Interviewer: The target is the DUF3592 domain-containing protein from Pseudomonas otitidis: MKLNTLLQVAIAGIVIYVGAKEALTLRSWTKATGTVTSVKYDRTARWADNEYTITIRLAYTVDGKTYTDISSRDVGGISLKSTLSLVQPGATVRIKYDPNEPWEAEVTDLGWSG

The starting nanobody, numbered sequentially along its chain, is: QVQLQESGGGLVQAGGSLRLSCAASGRTSRIFKMGWFRQAPGTEREFVAAIGWSSGTTYYADSVKGRFTISIDKAKNTVYLQMNSLKPEDTAVYYCAALVYTGGVTLSEYWGQGTQVTVSS

Predicted starting complex, target first:
């Protein structure tokens, strides 16, 4: 096996390893609860397969520090009111955040899949 | 600010395939959705396909369902459009678009400059 081939295999192995480690790190994110601080919706019918996007701002606390994040979800017009009722300001949502970068969070509630 | 750059357009015979790419650069950490639109001369720009950045949920115009596939590579901040079974009516300028959070809960639209796709019979 030529030296260039061995180097290329080693580089590919490093790339695969880094990708797998990154995926495992994301699965180890810390569970927490966030509070919705604002909600709005926009009509997004130009994007053809949905009519609305609901966007929430949420806040959560990690080790006494408050962080904020935003999350959005597409809904059809029939589902707009029911989905909005779940995320009014003051509502709580389940989240996960990156313990190494706590400002990175995802909403994990089943009623809010994004 | 987000900048979008399309590539992969060109001339192809009917029944052929092309793959479009769109690379996003700048403040890309808040991308919500990316997609493709197209515009033929004398017509309005129309939706083709979109993908939710976090969810991976895909959306297609009826005219392209079963023929076109949208996908993403989040590590490269790139969206792709695989176009199969191309028809002359697919001839258009294809625009990449992104919906991005730019302050609080505000979604802003960003557009690429477009890439020409020409399908000959």
């Amino acid at each position: 096996m030529k030296l260039n081939t061995l180097l290329q295999v080693a580089i590919a192995g490093i790339v695969i390893y880094v990708g797998a480690k990154e995926a495992l790190t994301l699965r180890s994110w810390t569970k927490a609860t966030g509070t919705v601080t604002s909600v709005k919706y926009d009509r997004t019918a130009r994007w053809a397969d949905n009519e609305y996007t609901i966007t929430i701002r949420l806040a959560y606390t990690v080790d006494g520090k408050t962080y904020t994040d935003i999350s959005s979800r597409d809904v059809g017009g029939i589902s707009l009111k029911s989905t909005l009722s779940l995320v009014q300001p003051g509502a709580t949502v389940r989240i996960k955040y990156d313990p190494n970068e706590p400002w990175e969070a995802e909403v994990t509630d089943l009623g809010w899949s994004g | 600010q987000v900048q979008l750059q399309e590539s992969g357009g060109g001339l192809v015979q009917a029944g052929g395939s092309l793959r479009l790419s769109c690379a996003a650069s700048g403040r890309t950490s808040r991308i919500f959705k990316m997609g493709w639109f197209r515009q033929a001369p004398g017509t309005e720009r129309e939706f083709v396909a979109a993908i939710g950045w976090s969810s991976g949920t895909t959306y297609y115009a009826d005219s392209v369902k079963g023929r076109f596939t949208i996908s993403i590579d989040k590590a490269k901040n790139t969206v792709y459009l695989q176009m199969n079974s191309l028809k002359p009516e697919d001839t258009a300028v294809y625009y990449c678009a992104a919906l991005v959070y730019t302050g609080g809960v505000t979604l802003s639209e960003y557009w690429g400059q477009g890439t020409q796709v020409t399908v000959s019979s």

Designer: Every structure and outcome here is a computed prediction, with nothing measured in a lab.

Interviewer: In the binder's CDR3, Ala97 rests against target Trp47. Would you rate Ala97 to Ile as positive, negative or null for affinity?

Designer: Negative, by prediction. The mutant has no reliable placement on the target, perhaps because isoleucine crowds the tryptophan.

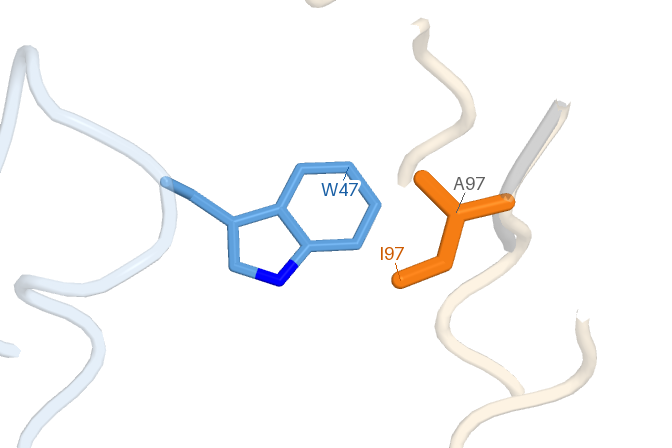
Ala97 to Ile is overlaid on the baseline pose, with the old side chain gray, the new one orange and target Trp47 blue. In every panel, a dashed line is a polar contact in that particular model; the text goes by what most predictions agree on, which may be fewer bonds.

Interviewer: Binder Gly35 grazes target Trp47, Tyr59 hydrogen-bonds to target Asp74, and Tyr101 lies against target Thr55, Ile70 and Ser72, hydrogen-bonding to that serine. How do Gly35 to Ser, Tyr59 to Val and Tyr101 to Met together affect recognition?

Designer: Predicted recognition suffers, and no convincing complex emerges. Losing the tyrosines' rings and hydroxyls could matter, but the effects can't be separated.

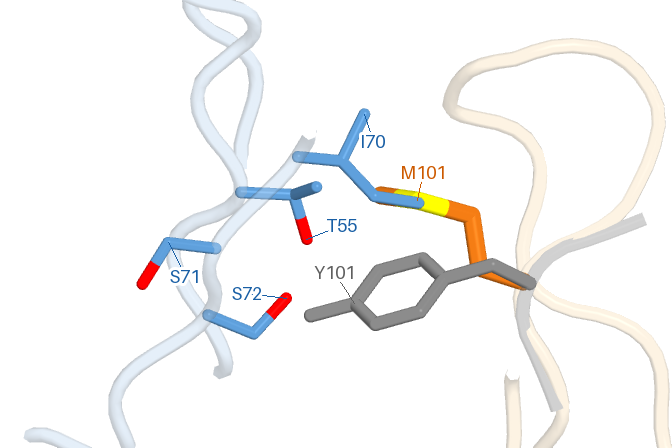
Tyr101 to Met is overlaid near target Thr55, Ile70 and Ser72.

Interviewer: Glu109 in CDR3 forms a salt bridge with target Arg46 and a hydrogen bond to target Trp47. How's binding affected by Glu109 to Tyr plus Tyr101 to Phe?

Designer: Negatively, in the prediction, with the binder's position uncertain. Both substitutions remove groups that made polar contacts, so either could be responsible.

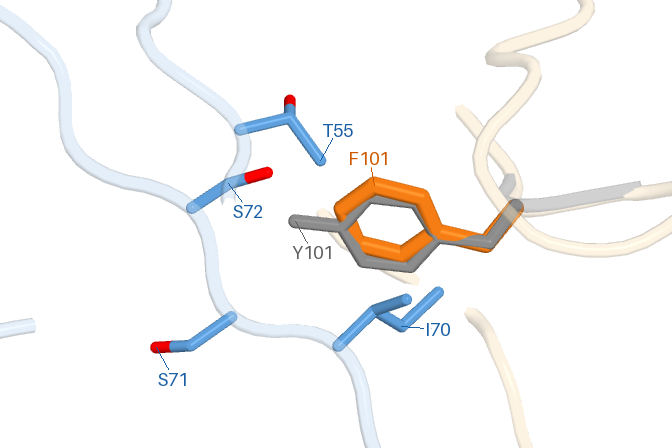
Tyr101 to Phe is overlaid near target Thr55, Ile70 and Ser72.

Interviewer: Ser55 in CDR2 touches target Gly114. Is Ser55 to Glu, with Gly35 to Ser and Tyr101 to Arg, likely to harm binding?

Designer: Yes, it's predicted to be harmful. Without a dependable structure, I can only suggest that the new charges or added bulk fit poorly.

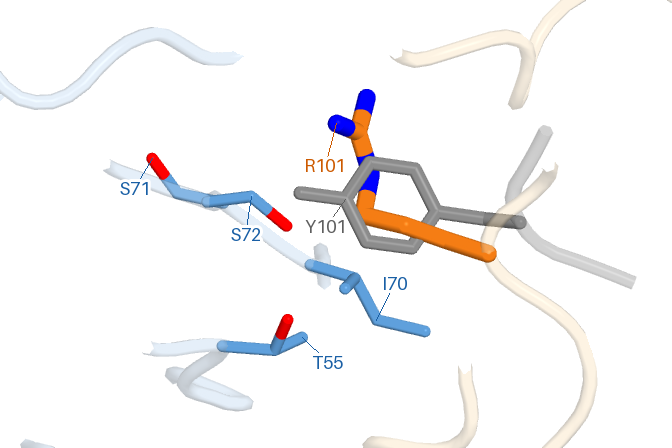
Tyr101 to Arg appears with target Thr55, Ile70 and Ser72.

Interviewer: Phe32 in CDR1 sits against target Thr53, Ser72 and Asp74. Does Phe32 to Tyr, with Ser55 to Gly and Glu109 to Asp, hold the target more firmly than the baseline does?

Designer: No, less firmly, as modelled, and with no settled pose. Aspartate may be too short to reach glutamate's partners in the same way, though this mutant doesn't isolate it.

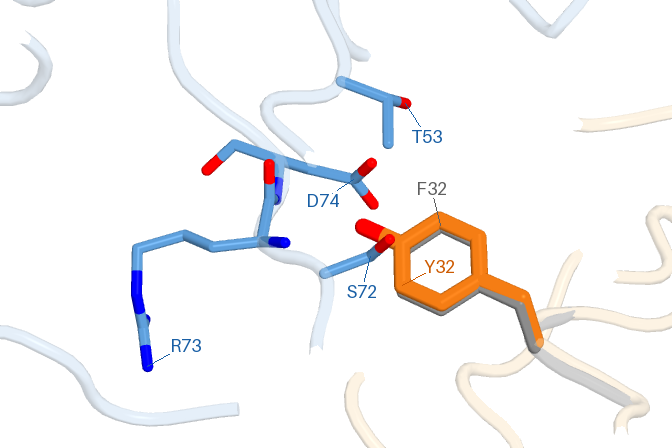
Phe32 to Tyr is overlaid near target Thr53, Ser72 and Asp74.

Interviewer: In CDR3, Gly104 brushes target Arg57 and Ile70, while Ser108 has no consistent partner. How do you rate Gly104 to Ser, Ser108 to Arg and Phe32 to Tyr together?

Designer: Negative for predicted affinity. The complex is too uncertain for its contacts to explain why.

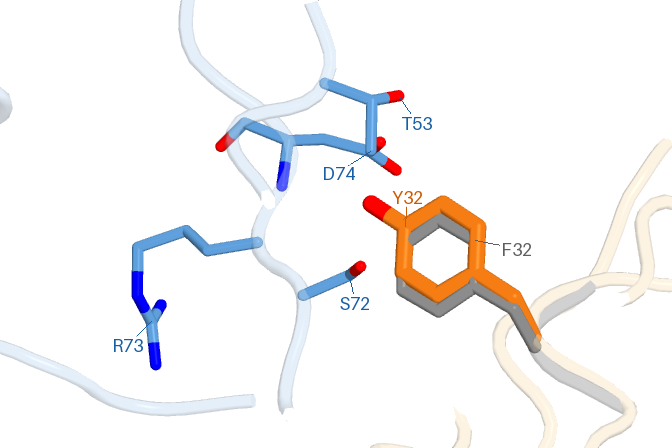
Phe32 to Tyr is superimposed beside target Thr53, Ser72, Arg73 and Asp74.

Interviewer: Leu99 in CDR3 leans on target Trp47. Could you help me understand what Leu99 to Phe does to recognition?

Designer: Computed recognition suffers, leaving no trustworthy pose. A rigid aromatic ring may not fit where leucine meets the tryptophan.

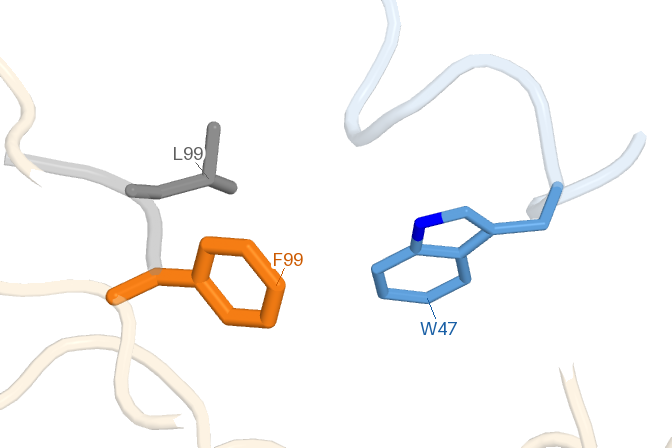
Leu99 to Phe appears beside target Trp47.

Interviewer: Lys33 in CDR1 lies along target Trp47 and forms a salt bridge with target Asp74. How's binding affected by Lys33 to Tyr?

Designer: Negatively, the prediction says, and the binder finds no clear placement. Lysine probably suits this spot by offering both a hydrocarbon stem and a positive tip.

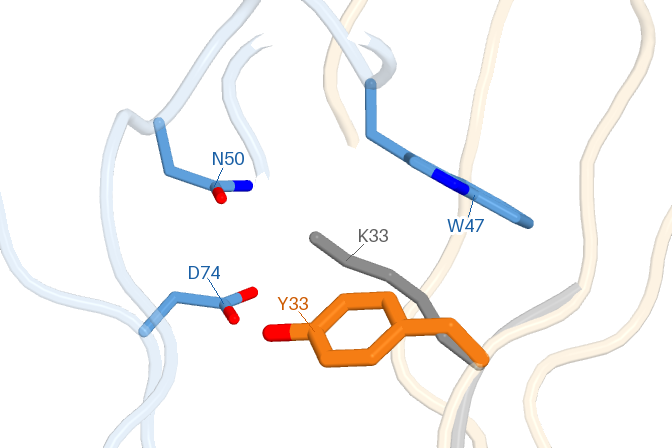
Lys33 to Tyr is overlaid near target Trp47, Asn50 and Asp74.

Interviewer: Ala50 in CDR2 also touches target Trp47. Is Ala50 to Leu, paired with Glu109 to Asp, likely to be harmful?

Designer: Yes, weaker binding is expected, with no credible arrangement of the chains. Crowding at the tryptophan and a shortened acid are both plausible causes.

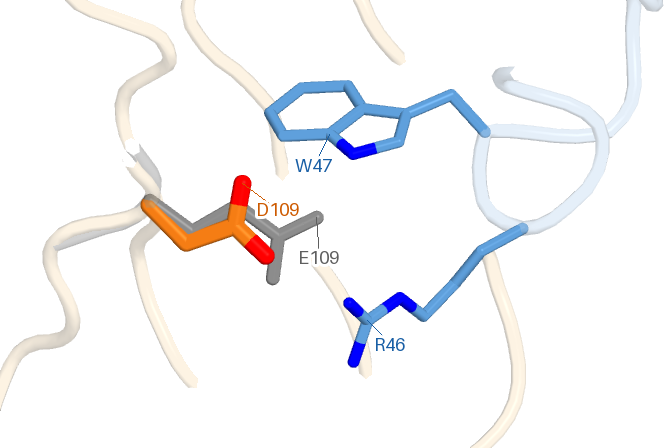
Glu109 to Asp is overlaid near target Arg46 and Trp47.

Interviewer: Gly52 in CDR2 makes no lasting contact with the target. I'm curious whether Gly52 to Ile leaves the target bound more firmly.

Designer: Yes, far more firmly by prediction, and this becomes the baseline. Isoleucine makes no lasting contact either, while binder Tyr59 loses its hydrogen bond to target Asp74 and Glu109 its salt bridge to target Arg46. The contacts don't explain the gain; replacing a flexible glycine might steady CDR2.

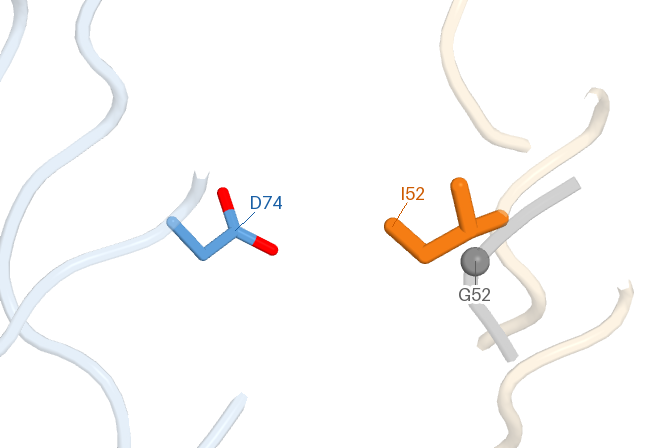
Gly52 to Ile appears with target Asp74.

Interviewer: Binder Ser55 now has no regular partner, and Val105 in CDR3 meets target Ser38, Lys40, Thr55, Ile56 and Arg57. Rate Ser55 to Gly with Val105 to Leu for affinity.

Designer: Positive, as computed, so both carry forward. Leucine also reaches target Val39 and Ile70. Binder Ser54 gains a hydrogen bond to the backbone of target Gly114, while Tyr101 loses its bond to the backbone of target Ser72. Fuller coverage of the target's strands may help, though the glycine could contribute too.

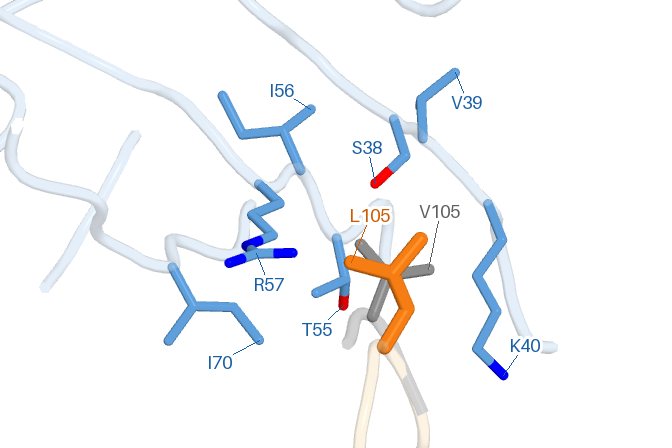
Val105 to Leu appears among target Ser38, Val39, Lys40, Thr55, Ile56, Arg57 and Ile70.

Interviewer: Binder Ser54 has that new bond, and Phe32 still meets target Thr53, Ser72 and Asp74. What do Phe32 to Thr and Ser54 to His do to recognition?

Designer: Predicted recognition suffers badly, and the pose becomes unreliable. Threonine probably can't cover the ring's footprint, and histidine may disrupt the backbone bond.

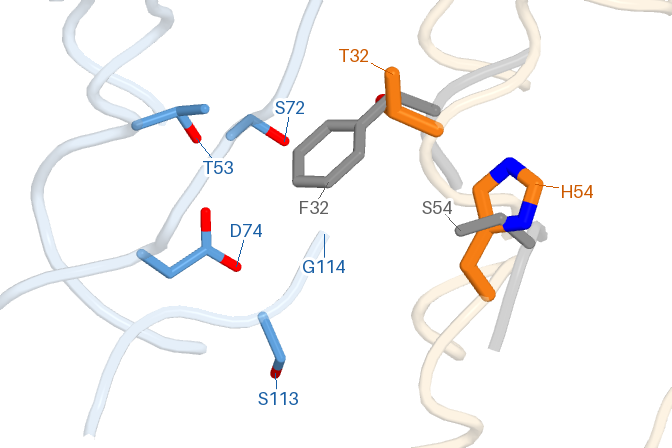
Phe32 to Thr and Ser54 to His appear with target Thr53, Ser72, Asp74 and Gly114.

Interviewer: Binder Leu105 spans the target's strands around Val39, Thr55 and Ile70. How's binding affected by Leu105 to Thr?

Designer: Very negatively, as modelled. Threonine keeps only target Lys40, Thr55 and Arg57, although binder Glu109 regains its salt bridge to target Arg46. This patch seems to want a longer, nonpolar side chain.

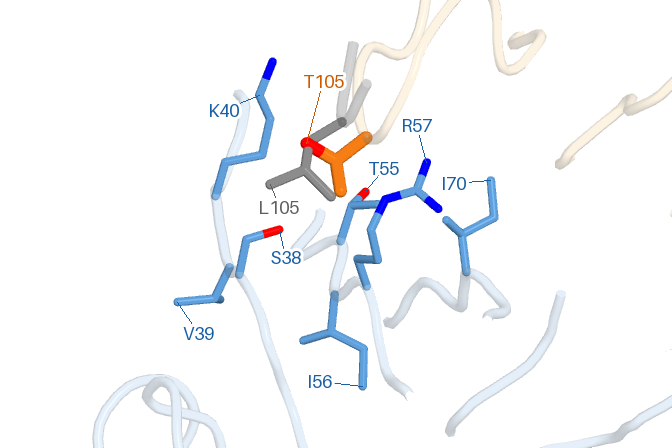
Leu105 to Thr appears among target Ser38, Val39, Lys40, Thr55, Arg57 and Ile70.

Interviewer: In CDR3, Gly103 has no stable contact and Thr106 skims target Lys40. Is it harmful to combine Gly103 to Asp and Thr106 to Asn with Phe32 to Tyr, beside target Asp74?

Designer: No, it's predicted to be highly beneficial, and all three enter the baseline. Tyr32 keeps the ring's contacts and adds a hydrogen bond to target Asp74, while Asp103 and Asn106 touch nothing new. Binder Arg30 gains a bond to the backbone of target Gly114, Glu109 settles against target Thr44 and Ala45, and Leu105 leaves target Ile56. The new hydroxyl is a tempting explanation, but the same tyrosine appears in earlier losing mutants, so its companions or the changed background probably matter.

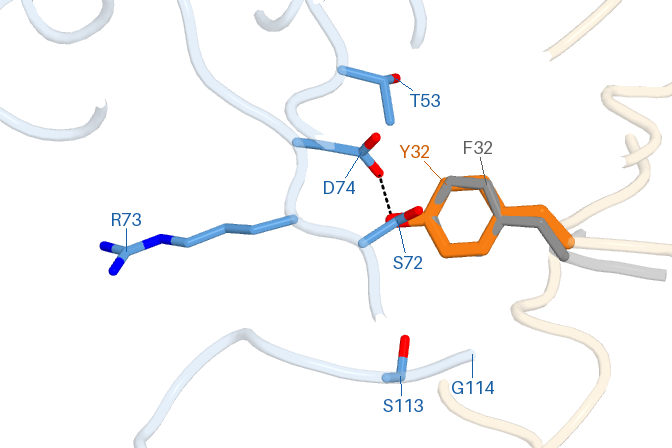
Phe32 to Tyr appears with target Thr53, Ser72, Asp74 and Gly114.

Interviewer: Binder Tyr101 now touches target Ile70 and hydrogen-bonds to target Ser72. Does Tyr101 to Asn hold the target more firmly?

Designer: No, far less firmly in the prediction, although asparagine keeps both interactions. Binder Arg30 loses its backbone bonds to target Ile70 and Gly114, and framework Phe37 leaves target Ala45. New contacts from Tyr32 to target Arg73 and the Asp74 backbone don't compensate, nor does Glu109's restored salt bridge. The large ring may help position the whole binder.

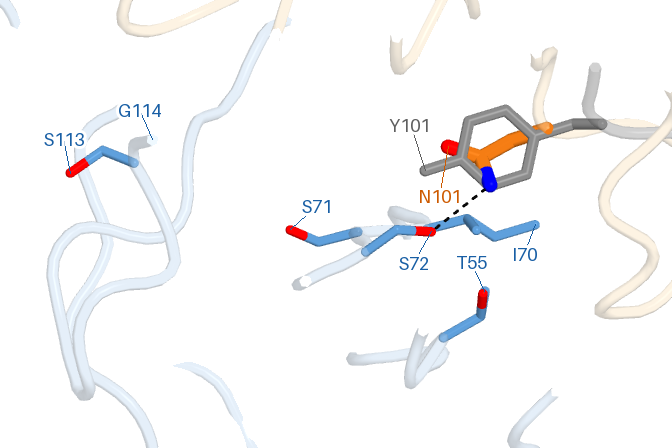
Tyr101 to Asn appears with target Thr55, Ile70, Ser72 and Gly114.

Interviewer: Binder Tyr101 and Leu105 cover the target's strands, while Glu109 touches target Thr44 and hydrogen-bonds to target Trp47 and the Ala45 backbone. How do you rate Tyr101 to His, Leu105 to Ala and Glu109 to Asp together?

Designer: Strongly negative for computed affinity. Histidine keeps tyrosine's contacts, but alanine touches only target Ile70, and aspartate trades target Thr44 and Ala45 for a salt bridge to Arg46. Binder Arg30 loses its backbone bonds and its salt bridge to target Asp69. Despite some new contacts elsewhere, the smaller side chains probably leave the interface underfilled.

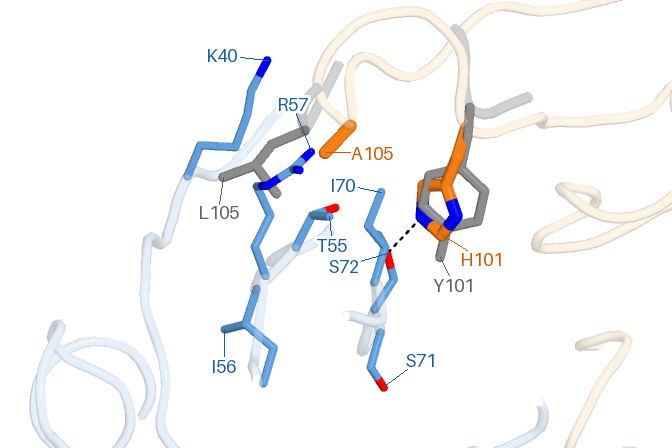
Leu105 to Ala and Tyr101 to His appear with target Lys40, Thr55, Arg57, Ile70 and Ser72.

Interviewer: Binder Lys33 and Ala97 touch target Trp47, Lys33 also pairs with target Asp74, and Ser54 bonds to target Gly114. How do Lys33 to Met, Ser54 to Thr and Ala97 to Trp affect recognition?

Designer: Modelled recognition suffers greatly, with no believable complex. A lost salt bridge and crowding at the tryptophan would fit the earlier single substitutions, but neither is isolated here.

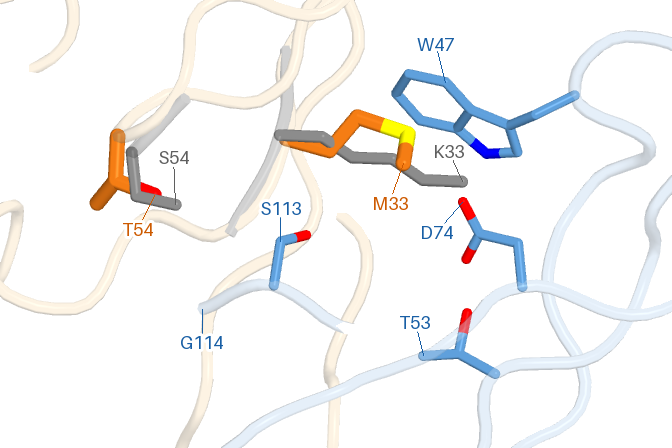
Lys33 to Met and Ser54 to Thr are overlaid near target Trp47, Asp74 and Gly114.

Interviewer: Which design comes out best overall?

Designer: The one carrying Phe32 to Tyr, Gly52 to Ile, Ser55 to Gly, Gly103 to Asp, Val105 to Leu and Thr106 to Asn. It has a confidently modelled interface and is predicted to bind far better than the start: QVQLQESGGGLVQAGGSLRLSCAASGRTSRIYKMGWFRQAPGTEREFVAAIIWSGGTTYYADSVKGRFTISIDKAKNTVYLQMNSLKPEDTAVYYCAALVYTDGLNLSEYWGQGTQVTVSS

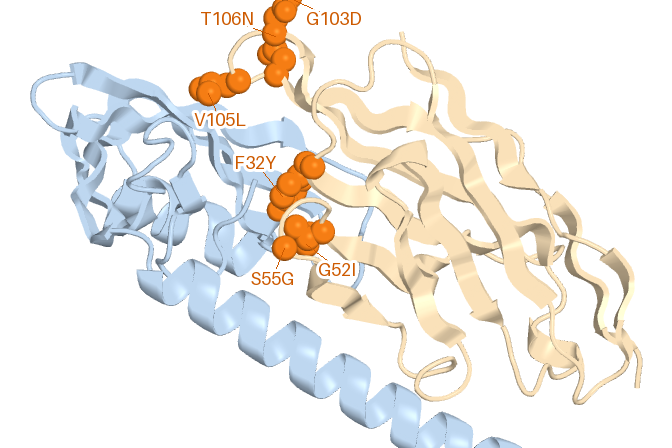
The final complex shows the target in pale blue and the binder in pale orange, with side chains that differ from the start as orange spheres.

Interviewer: So what does this target want from a binder?

Designer: The predictions favor a snug pocket for Trp47 on the target's loop, built from the binder's small Ala50 and Ala97, aliphatic Leu99, Lys33 and aromatic framework residues Phe37 and Phe47. Binder Glu109 adds hydrogen bonds to that loop.

Along the target's strands, they favor a binder with leucine at 105, aromatic rings at 32 and 101, and positive charges at 30 and 33 facing target Asp69 and Asp74. Isoleucine at binder position 52 is strongly favored even without a steady contact.

They argue against adding bulk around the tryptophan, removing the charge at binder position 33, or shrinking 32, 101 or 105, though some of that evidence comes from combined substitutions. The salt bridge to target Arg46 seems a poor goal in itself, since it disappears in a much better mutant and returns in much worse ones.